# Editing a nanobody against a Campylobacter phage tail assembly protein

The target was a phage tail assembly protein from Campylobacter ureolyticus, possibly just one domain of it. All structures and changes in binding described here were computed, not measured.

Target sequence: MLKKIELEKIEHIFSDGQRVVLNAPTLAQVRKANNKNDDFDKLTSILVDMSNGAMDEVFINALPISEVTKLNQVVAKFITFDEKN

Starting nanobody, numbered sequentially along the chain: QVKLEESGGGSVQAGGSLRLSCAASGHIHNILAMGWFRQVPGKEREGVARIYSIDSDTWYADSVRDRFTISQDNAKNTVYLQMNSLKLEDTAIYYCTLIDVKPFSPFLTIRVWGQGTQVTVSS

Backbone model:
Amino acid sequence: MLKKIELEKIEHIFSDGQRVVLNAPTLAQVRKANNKNDDFDKLTSILVDMSNGAMDEVFINALPISEVTKLNQVVAKFITFDEKN
Amino acid sequence: QVKLEESGGGSVQAGGSLRLSCAASGHIHNILAMGWFRQVPGKEREGVARIYSIDSDTWYADSVRDRFTISQDNAKNTVYLQMNSLKLEDTAIYYCTLIDVKPFSPFLTIRVWGQGTQVTVSS
């Protein structure tokens, strides 16, 4: 009987000082995001899930593009370096 | 295309220091990370150090920890590797690498490699 593996997490700080905890995404969350039709919907889906809903779609859609660009890199960091490359 | 230009390689006596530089140019979207790998002929390429653009988070191989320092100048898309207390076993070809991320598409990344620069440590 296997235990759930604890997710790595980080605290992200927006330019206005607001904070959100982002957990490493699960396979299920990545699959859910990949089922969306466009890149913005994929990014929104995975951000909602990684924040456990602390960010919702309304919040994310209202963000300045500069904030979304930073969040995109945070997500990519979790996804790209799940191995020692 | 993205192009990486390494510089600063060369020969040094054991215990000495070298500083490698790598500048990225060309069609770059958003740099996720830059770093260094090294390869001894006949062996597999191994990671040396990496730095993330957004938070300056770093990683080092155990064999170089506390001797090498990676740093970046994001305005110039340039990464530096300060190599101190060099050992004979640090002799290798050092390759700069970069990971670029498509805007708003965190699943789409491209890894780019430099041509490599020789570092030779002698006694």
């Amino acid at each position: 009987m296997l235990k759930k593996i604890e997710l790595e997490k980080i605290e992200h700080i927006f330019s206005d000082g607001q904070r959100v905890v982002l957990n490493a995404p699960t396979l299920a969350q990545v699959r859910k995001a990949n089922n969306k039709n466009d890149d913005f919907d994929k990014l929104t889906s995975i951000l909602v899930d990684m924040s456990n809903g602390a960010m919702d779609e309304v919040f994310i859609n209202a963000l300045p593009i500069s904030e979304v660009t930073k969040l995109n890199q945070v997500v990519a960091k979790f996804i790209t370096f799940d191995e020692k490359n | 295309q993205v192009k990486l230009e390494e510089s600063g390689g060369g020969s040094v006596q054991a215990g000495g220091s070298l500083r490698l530089s790598c500048a990225a140019s060309g069609h770059i979207h958003n740099i996720l990370a830059m770093g260094w790998f090294r390869q001894v002929p006949g062996k597999e390429r191994e990671g040396v150090a990496r730095i993330y653009s957004i938070d300056s988070d770093t990683w080092y191989a155990d064999s170089v920890r506390d001797r090498f320092t990676i740093s970046q100048d994001n305005a110039k898309n340039t990464v530096y590797l300060q190599m101190n207390s060099l050992k004979l076993e640090d002799t290798a070809i050092y390759y700069c690498t970069l990971i670029d991320v498509k805007p708003f598409s965190p699943f789409l990344t491209i890894r780019v490699w430099g041509q490599g620069t020789q570092v030779t440590v002698s006694s």

CDR3 sat on a largely hydrophobic, helical surface. Its F104 lay against target F40, I65, V68 and T69, P106 against L43, N72, V75 and A76, and F107 against V30, A33, I46 and I79. The loop's backbone hydrogen-bonded to target N72, while K102 and S105 engaged target D39. CDR1 and CDR2 covered the target's Q73 to T80 stretch, where binder D55 and D57 formed salt bridges with K77.

Each trial edited the best design so far, called the template.

## Trial 1: Positions 99 and 104

Changing I to D at position 99 and F to L at position 104, both in CDR3, was predicted to diminish binding. I99 had only grazed target T80, whereas F104 had covered target F40, I65, V68 and T69. The variant could not be placed reliably. Leucine may fill that patch less well, but the new charge could also be responsible.

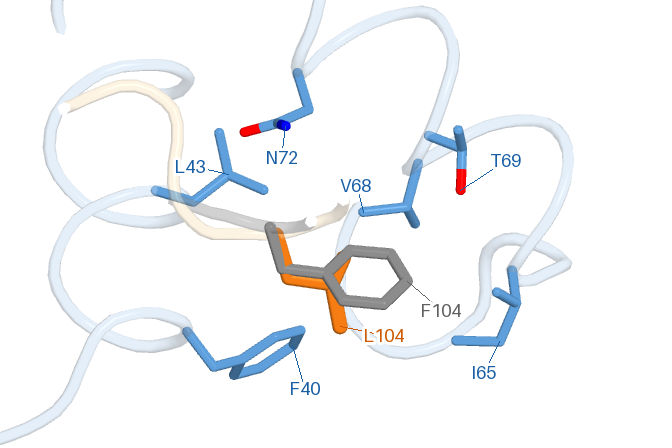
F to L at position 104 beside target F40, I65, V68 and T69, with the old side chain gray, the new one orange and target residues blue. Throughout, dashed lines are the polar contacts of just the one model drawn; a bond that most other predictions lack is treated as absent in the text.

## Trial 2: Positions 52 and 54

With Y to Q at position 52 and I to V at position 54, predicted affinity fell. These CDR2 residues had rested on the target, Y52 on K77 and I54 on Q73 and V74. No dependable pose emerged, though both replacements offer less hydrophobic surface, a plausible cost.

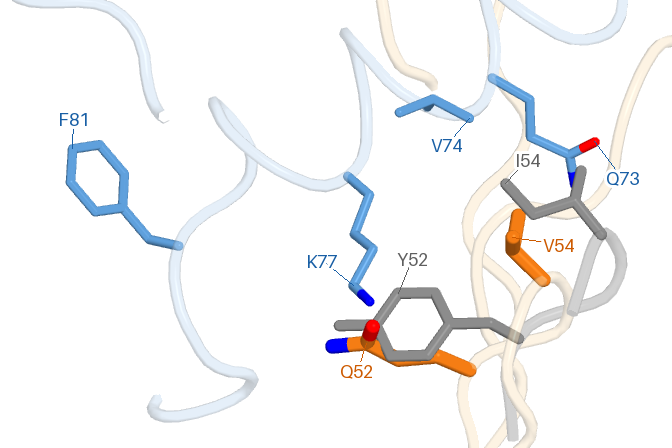
Y to Q at position 52 and I to V at position 54, near target Q73, V74 and K77.

## Trial 3: Positions 50 and 107

The pairing of R to K at position 50 and F to I at position 107 was computed to be unfavorable. R50 in CDR2 had just brushed target N85, while F107 had occupied the patch around target I46 and I79. Losing the aromatic ring is the likelier explanation, but the pose was uncertain and the edits were not separated.

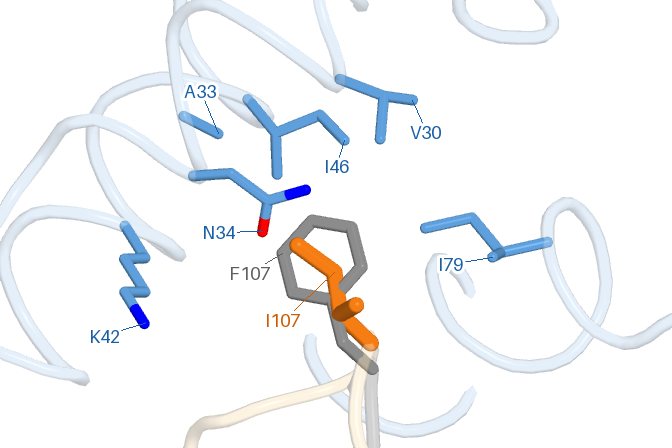
F to I at position 107, with target V30, A33, I46 and I79.

## Trial 4: Positions 107 and 108

Predicted affinity rose with F to W at position 107 and L to V at position 108. Tryptophan kept target I46 and I79 and exchanged V30 and A33 for K42. Its broader ring may suit a hydrophobic patch bordered by a lysine's aliphatic stem. Neither residue at 108 made steady target contact, although an indirect effect on CDR3 remains possible. Both edits entered the template.

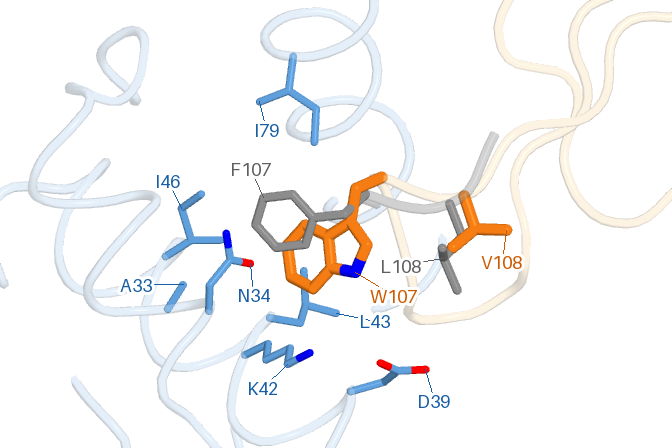
F to W at position 107 and L to V at position 108, near target K42, I46 and I79.

## Trial 5: Positions 32 and 105

A variant with L to Y at position 32 and S to R at position 105 was far less likely to bind, by the model. L32 in CDR1 had nestled against target A76, K77 and T80. S105 had hydrogen-bonded to target D39 and, through its backbone, to N72. Either bulkier residue might crowd the interface, but there was no trustworthy pose to inspect.

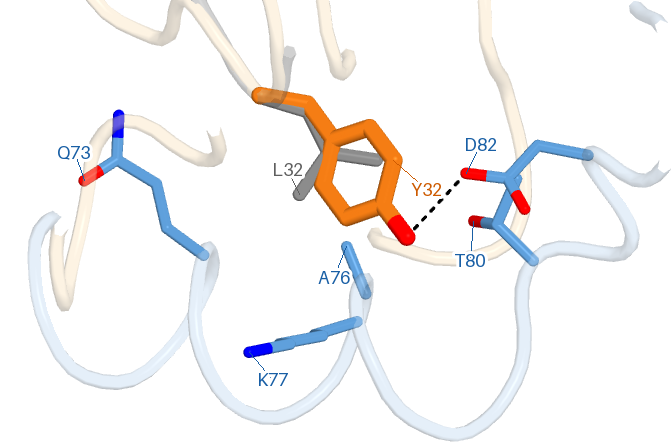
L to Y at position 32, beside target A76, K77 and T80.

## Trial 6: Positions 52 and 103

Predicted affinity was lower after Y to R at position 52 and P to A at position 103. Arginine still lay on target K77 and reached F81, but it put a positive charge beside the lysine, and binder D57 lost its salt bridge there. That disruption seems the likelier cause, since proline and alanine alike only skimmed target N72.

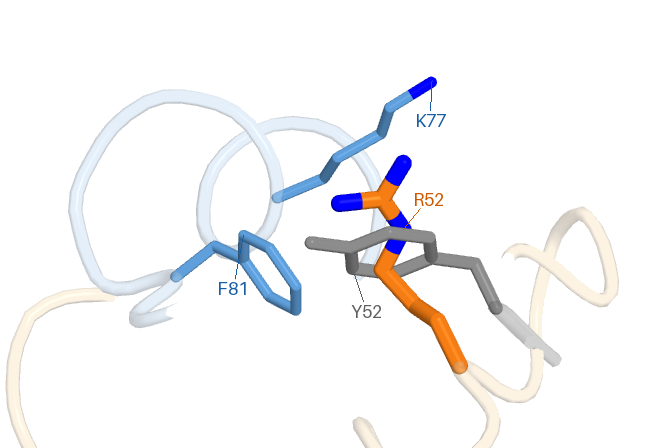
Y to R at position 52, with target K77 and F81.

## Trial 7: Position 32

On its own, L to F at position 32 was computed to be unfavorable. The ring retained target A76 and K77 but traded T80 for Q73, and binder R50 gained a hydrogen bond to the backbone of target N85. A flat ring may fit this helical surface less well than branched leucine.

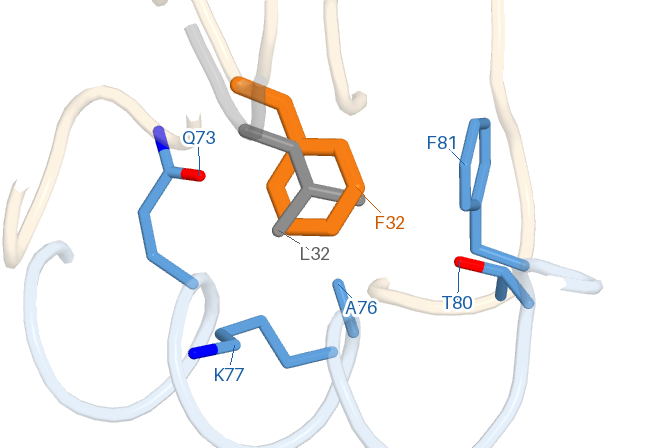
L to F at position 32, among target Q73, A76, K77 and T80.

## Trial 8: Position 30

Changing N to S at position 30 left predicted affinity about the same. In CDR1, asparagine had leaned on target Q73, and serine hydrogen-bonded to it instead. Either small polar residue seemed acceptable, and the template kept N30.

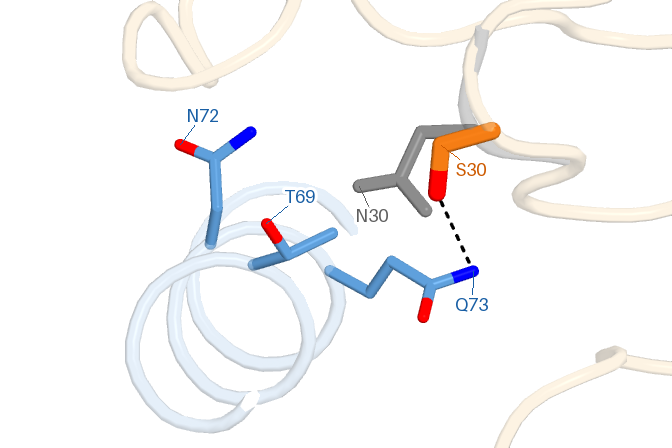
N to S at position 30, near target T69, N72 and Q73.

## Trial 9: Positions 33 and 102

Together, A to S at position 33 and K to S at position 102 were predicted to boost binding. S33 in CDR1 lightly touched target D82, whereas alanine had made no steady contact. K102 in this template already lacked its salt bridge to target D39, and serine preserved the backbone hydrogen bond to N72.

Binder R50 and I99 also settled against target D82, and P103 gained a backbone hydrogen bond to target N72. The loops may have seated better, though neither edit can be credited alone. Both were carried forward.

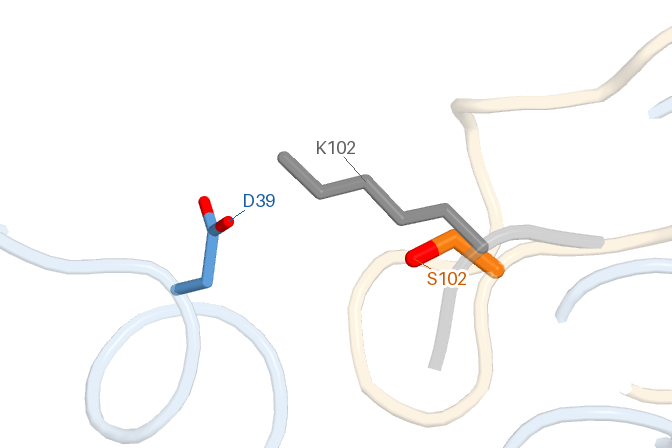
K to S at position 102, with target D39.

## Trial 10: Position 106

Predicted affinity fell sharply with P to T at position 106. Proline had sat among target L43, N72, V75, A76 and I79, and the variant had no reliable placement. Proline probably both fills this mostly nonpolar site and holds the shape of CDR3, whereas threonine brings a hydroxyl and a freer backbone.

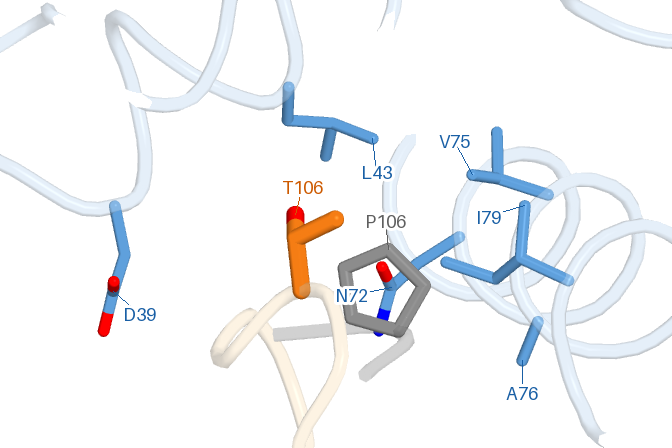
P to T at position 106, among target L43, N72, V75, A76 and I79.

## Trial 11: Positions 32 and 52

Combining L to Y at position 32 with Y to F at position 52 was computed to be strongly unfavorable. Both original residues had pressed on target K77, with L32 also covering A76 and T80. The pose became uncertain. Tyrosine at 32 was shared with trial 5, making it a suspect, but losing the hydroxyl at 52 could not be excluded.

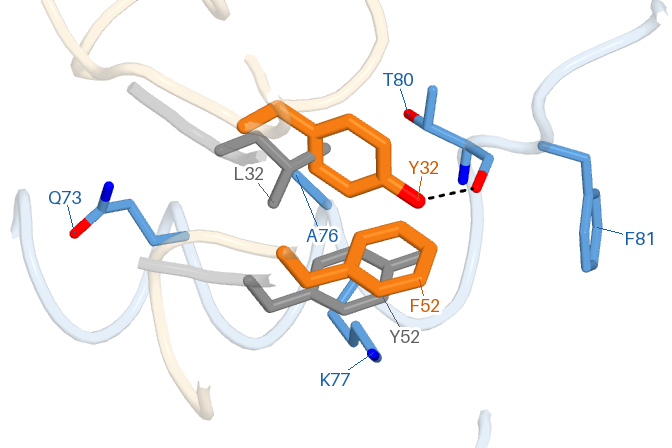
L to Y at position 32 and Y to F at position 52, near target A76, K77 and T80.

## Trial 12: Position 32

The edit L to S at position 32 made the design less likely to bind, by the model. Serine lost target T80 and scarcely reached A76 and K77, although binder D55 gained packing against K77. Serine was probably too short to replace leucine's hydrophobic surface.

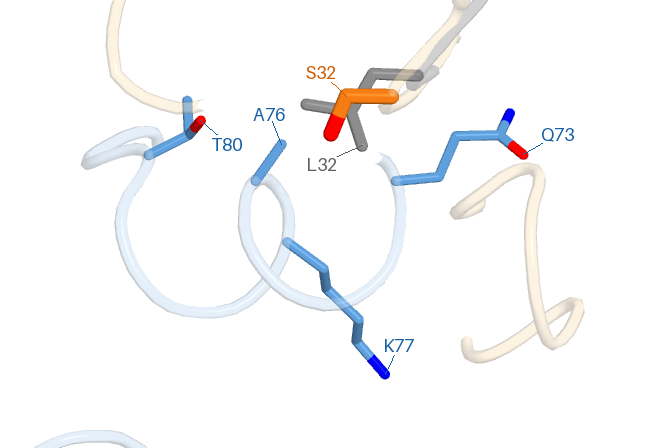
L to S at position 32, facing target A76, K77 and T80.

## Trial 13: Position 32

Tried on the newer template, L to F at position 32 again gave lower predicted affinity. This time the ring kept target A76, K77 and T80. However, binder V101 left target A76, S105 lost its hydrogen bond to target D39, and N30 switched from packing to hydrogen bonding with target Q73. Accommodating the ring may have unsettled CDR3.

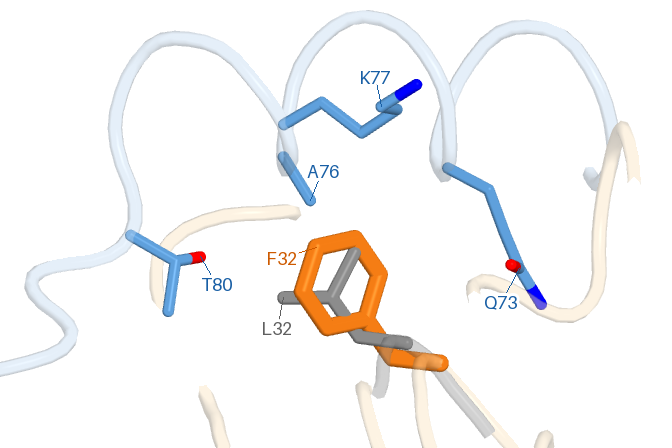
L to F at position 32, against target Q73, A76, K77 and T80.

## Trial 14: Positions 99 and 102

Introducing I to F at position 99 and S to W at position 102 was predicted to diminish binding. Position 99 shifted from target D82 to T80, and tryptophan made only the existing backbone bond to target N72. Binder P103 lost its own bond to N72, and F104 lost target T69, suggesting that the added bulk displaced the loop.

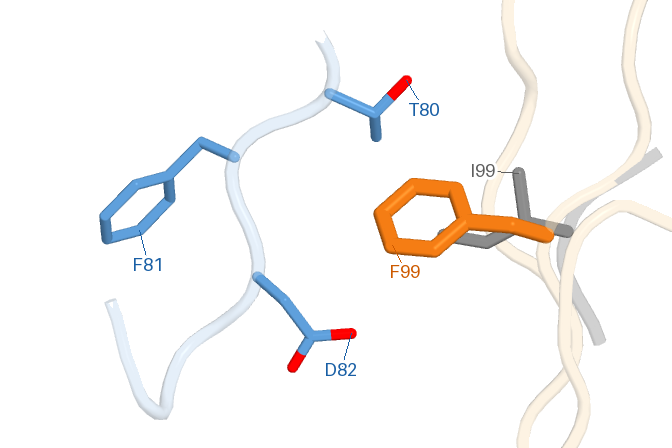
I to F at position 99, near target T80, F81 and D82.

## Trial 15: Position 29

With H to L at position 29, predicted affinity was higher. Neither residue at this CDR1 position touched the target steadily, and binder I99 and V101 lost their contacts with target D82 and A76, respectively. The contacts did not explain the gain. L29 joined the template.

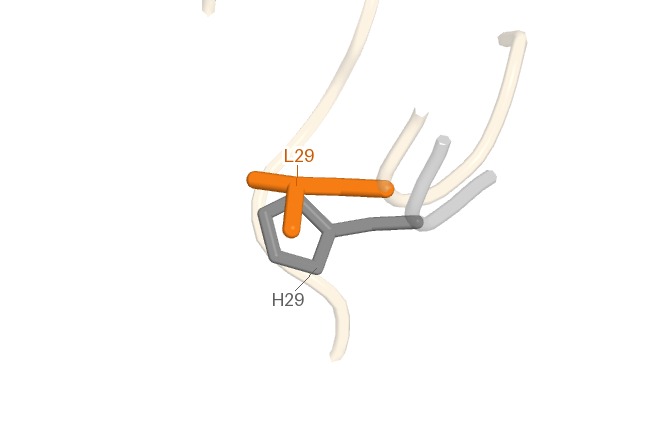
H to L at position 29, with no target residue close enough to draw.

## Trial 16: Positions 32 and 103

Predicted affinity dropped steeply with L to K at position 32 and P to H at position 103. Lysine gave up target Q73 but hydrogen-bonded to A76 and T80 and formed a salt bridge with D82. Histidine kept the backbone bond to target N72 and reached T69. Elsewhere, binder N30 and D55 gained contacts, while I54 lost target K70 and I99 lost target T80.

The new polar contacts may not have repaid the cost of partly burying a charge, or removing proline may have loosened CDR3.

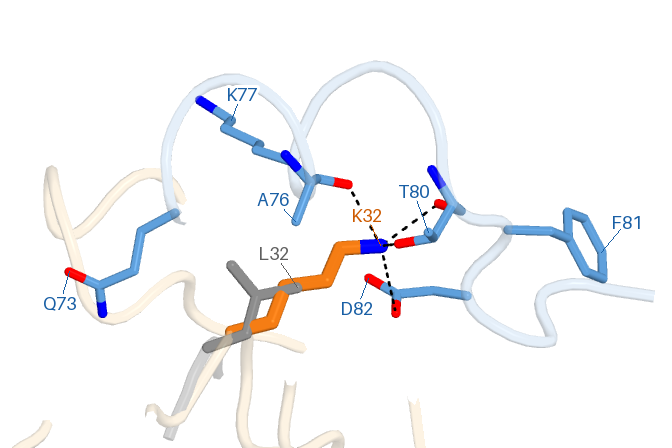
L to K at position 32, with target A76, K77, T80 and D82.

## Trial 17: Position 32

Alone, L to Y at position 32 was predicted to diminish binding greatly. Tyrosine lay on target A76, K77 and T80 and hydrogen-bonded to the backbone of A76 and K77, but left Q73. Binder I99 lost target T80, and W107 lost target A33. As with phenylalanine, the ring probably disturbed the wider fit, so this edit could also account for trials 5 and 11.

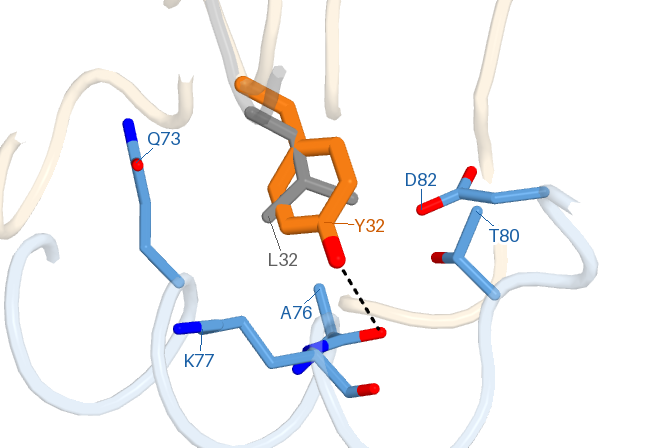
L to Y at position 32, against target Q73, A76, K77 and T80.

## The resulting design

The best design came from trial 15 and carried L29, S33, S102, W107 and V108. Its predicted binding was far better than the start's, with moderate confidence in the modelled interface.

Final sequence: QVKLEESGGGSVQAGGSLRLSCAASGHILNILSMGWFRQVPGKEREGVARIYSIDSDTWYADSVRDRFTISQDNAKNTVYLQMNSLKLEDTAIYYCTLIDVSPFSPWVTIRVWGQGTQVTVSS

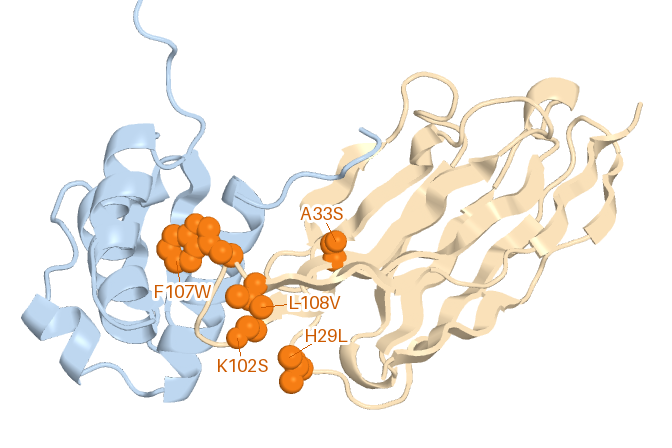
The final complex, with the target pale blue, the binder pale orange and side chains that differ from the start as orange spheres.

## What the target wants

The predictions favor a hydrophobic CDR3 tip: F104 against target F40, I65 and V68, proline at 106 against L43 and V75, and a large aromatic at 107 against I46 and I79. The best design supported this with small serines at 102 and 105 and backbone hydrogen bonds to target N72. It also benefited from leucine at 29, for unclear reasons.

Along target Q73 to T80, the predictions favor leucine at binder position 32, with Y52 and I54 alongside and acidic D55 and D57 meeting target K77. They argue against aromatic or very small residues at 32 and against threonine at 106. More tentatively, since these edits came in pairs, they discourage positive charge near target K77, smaller residues at 104 and 107, and added bulk at 99 and 102.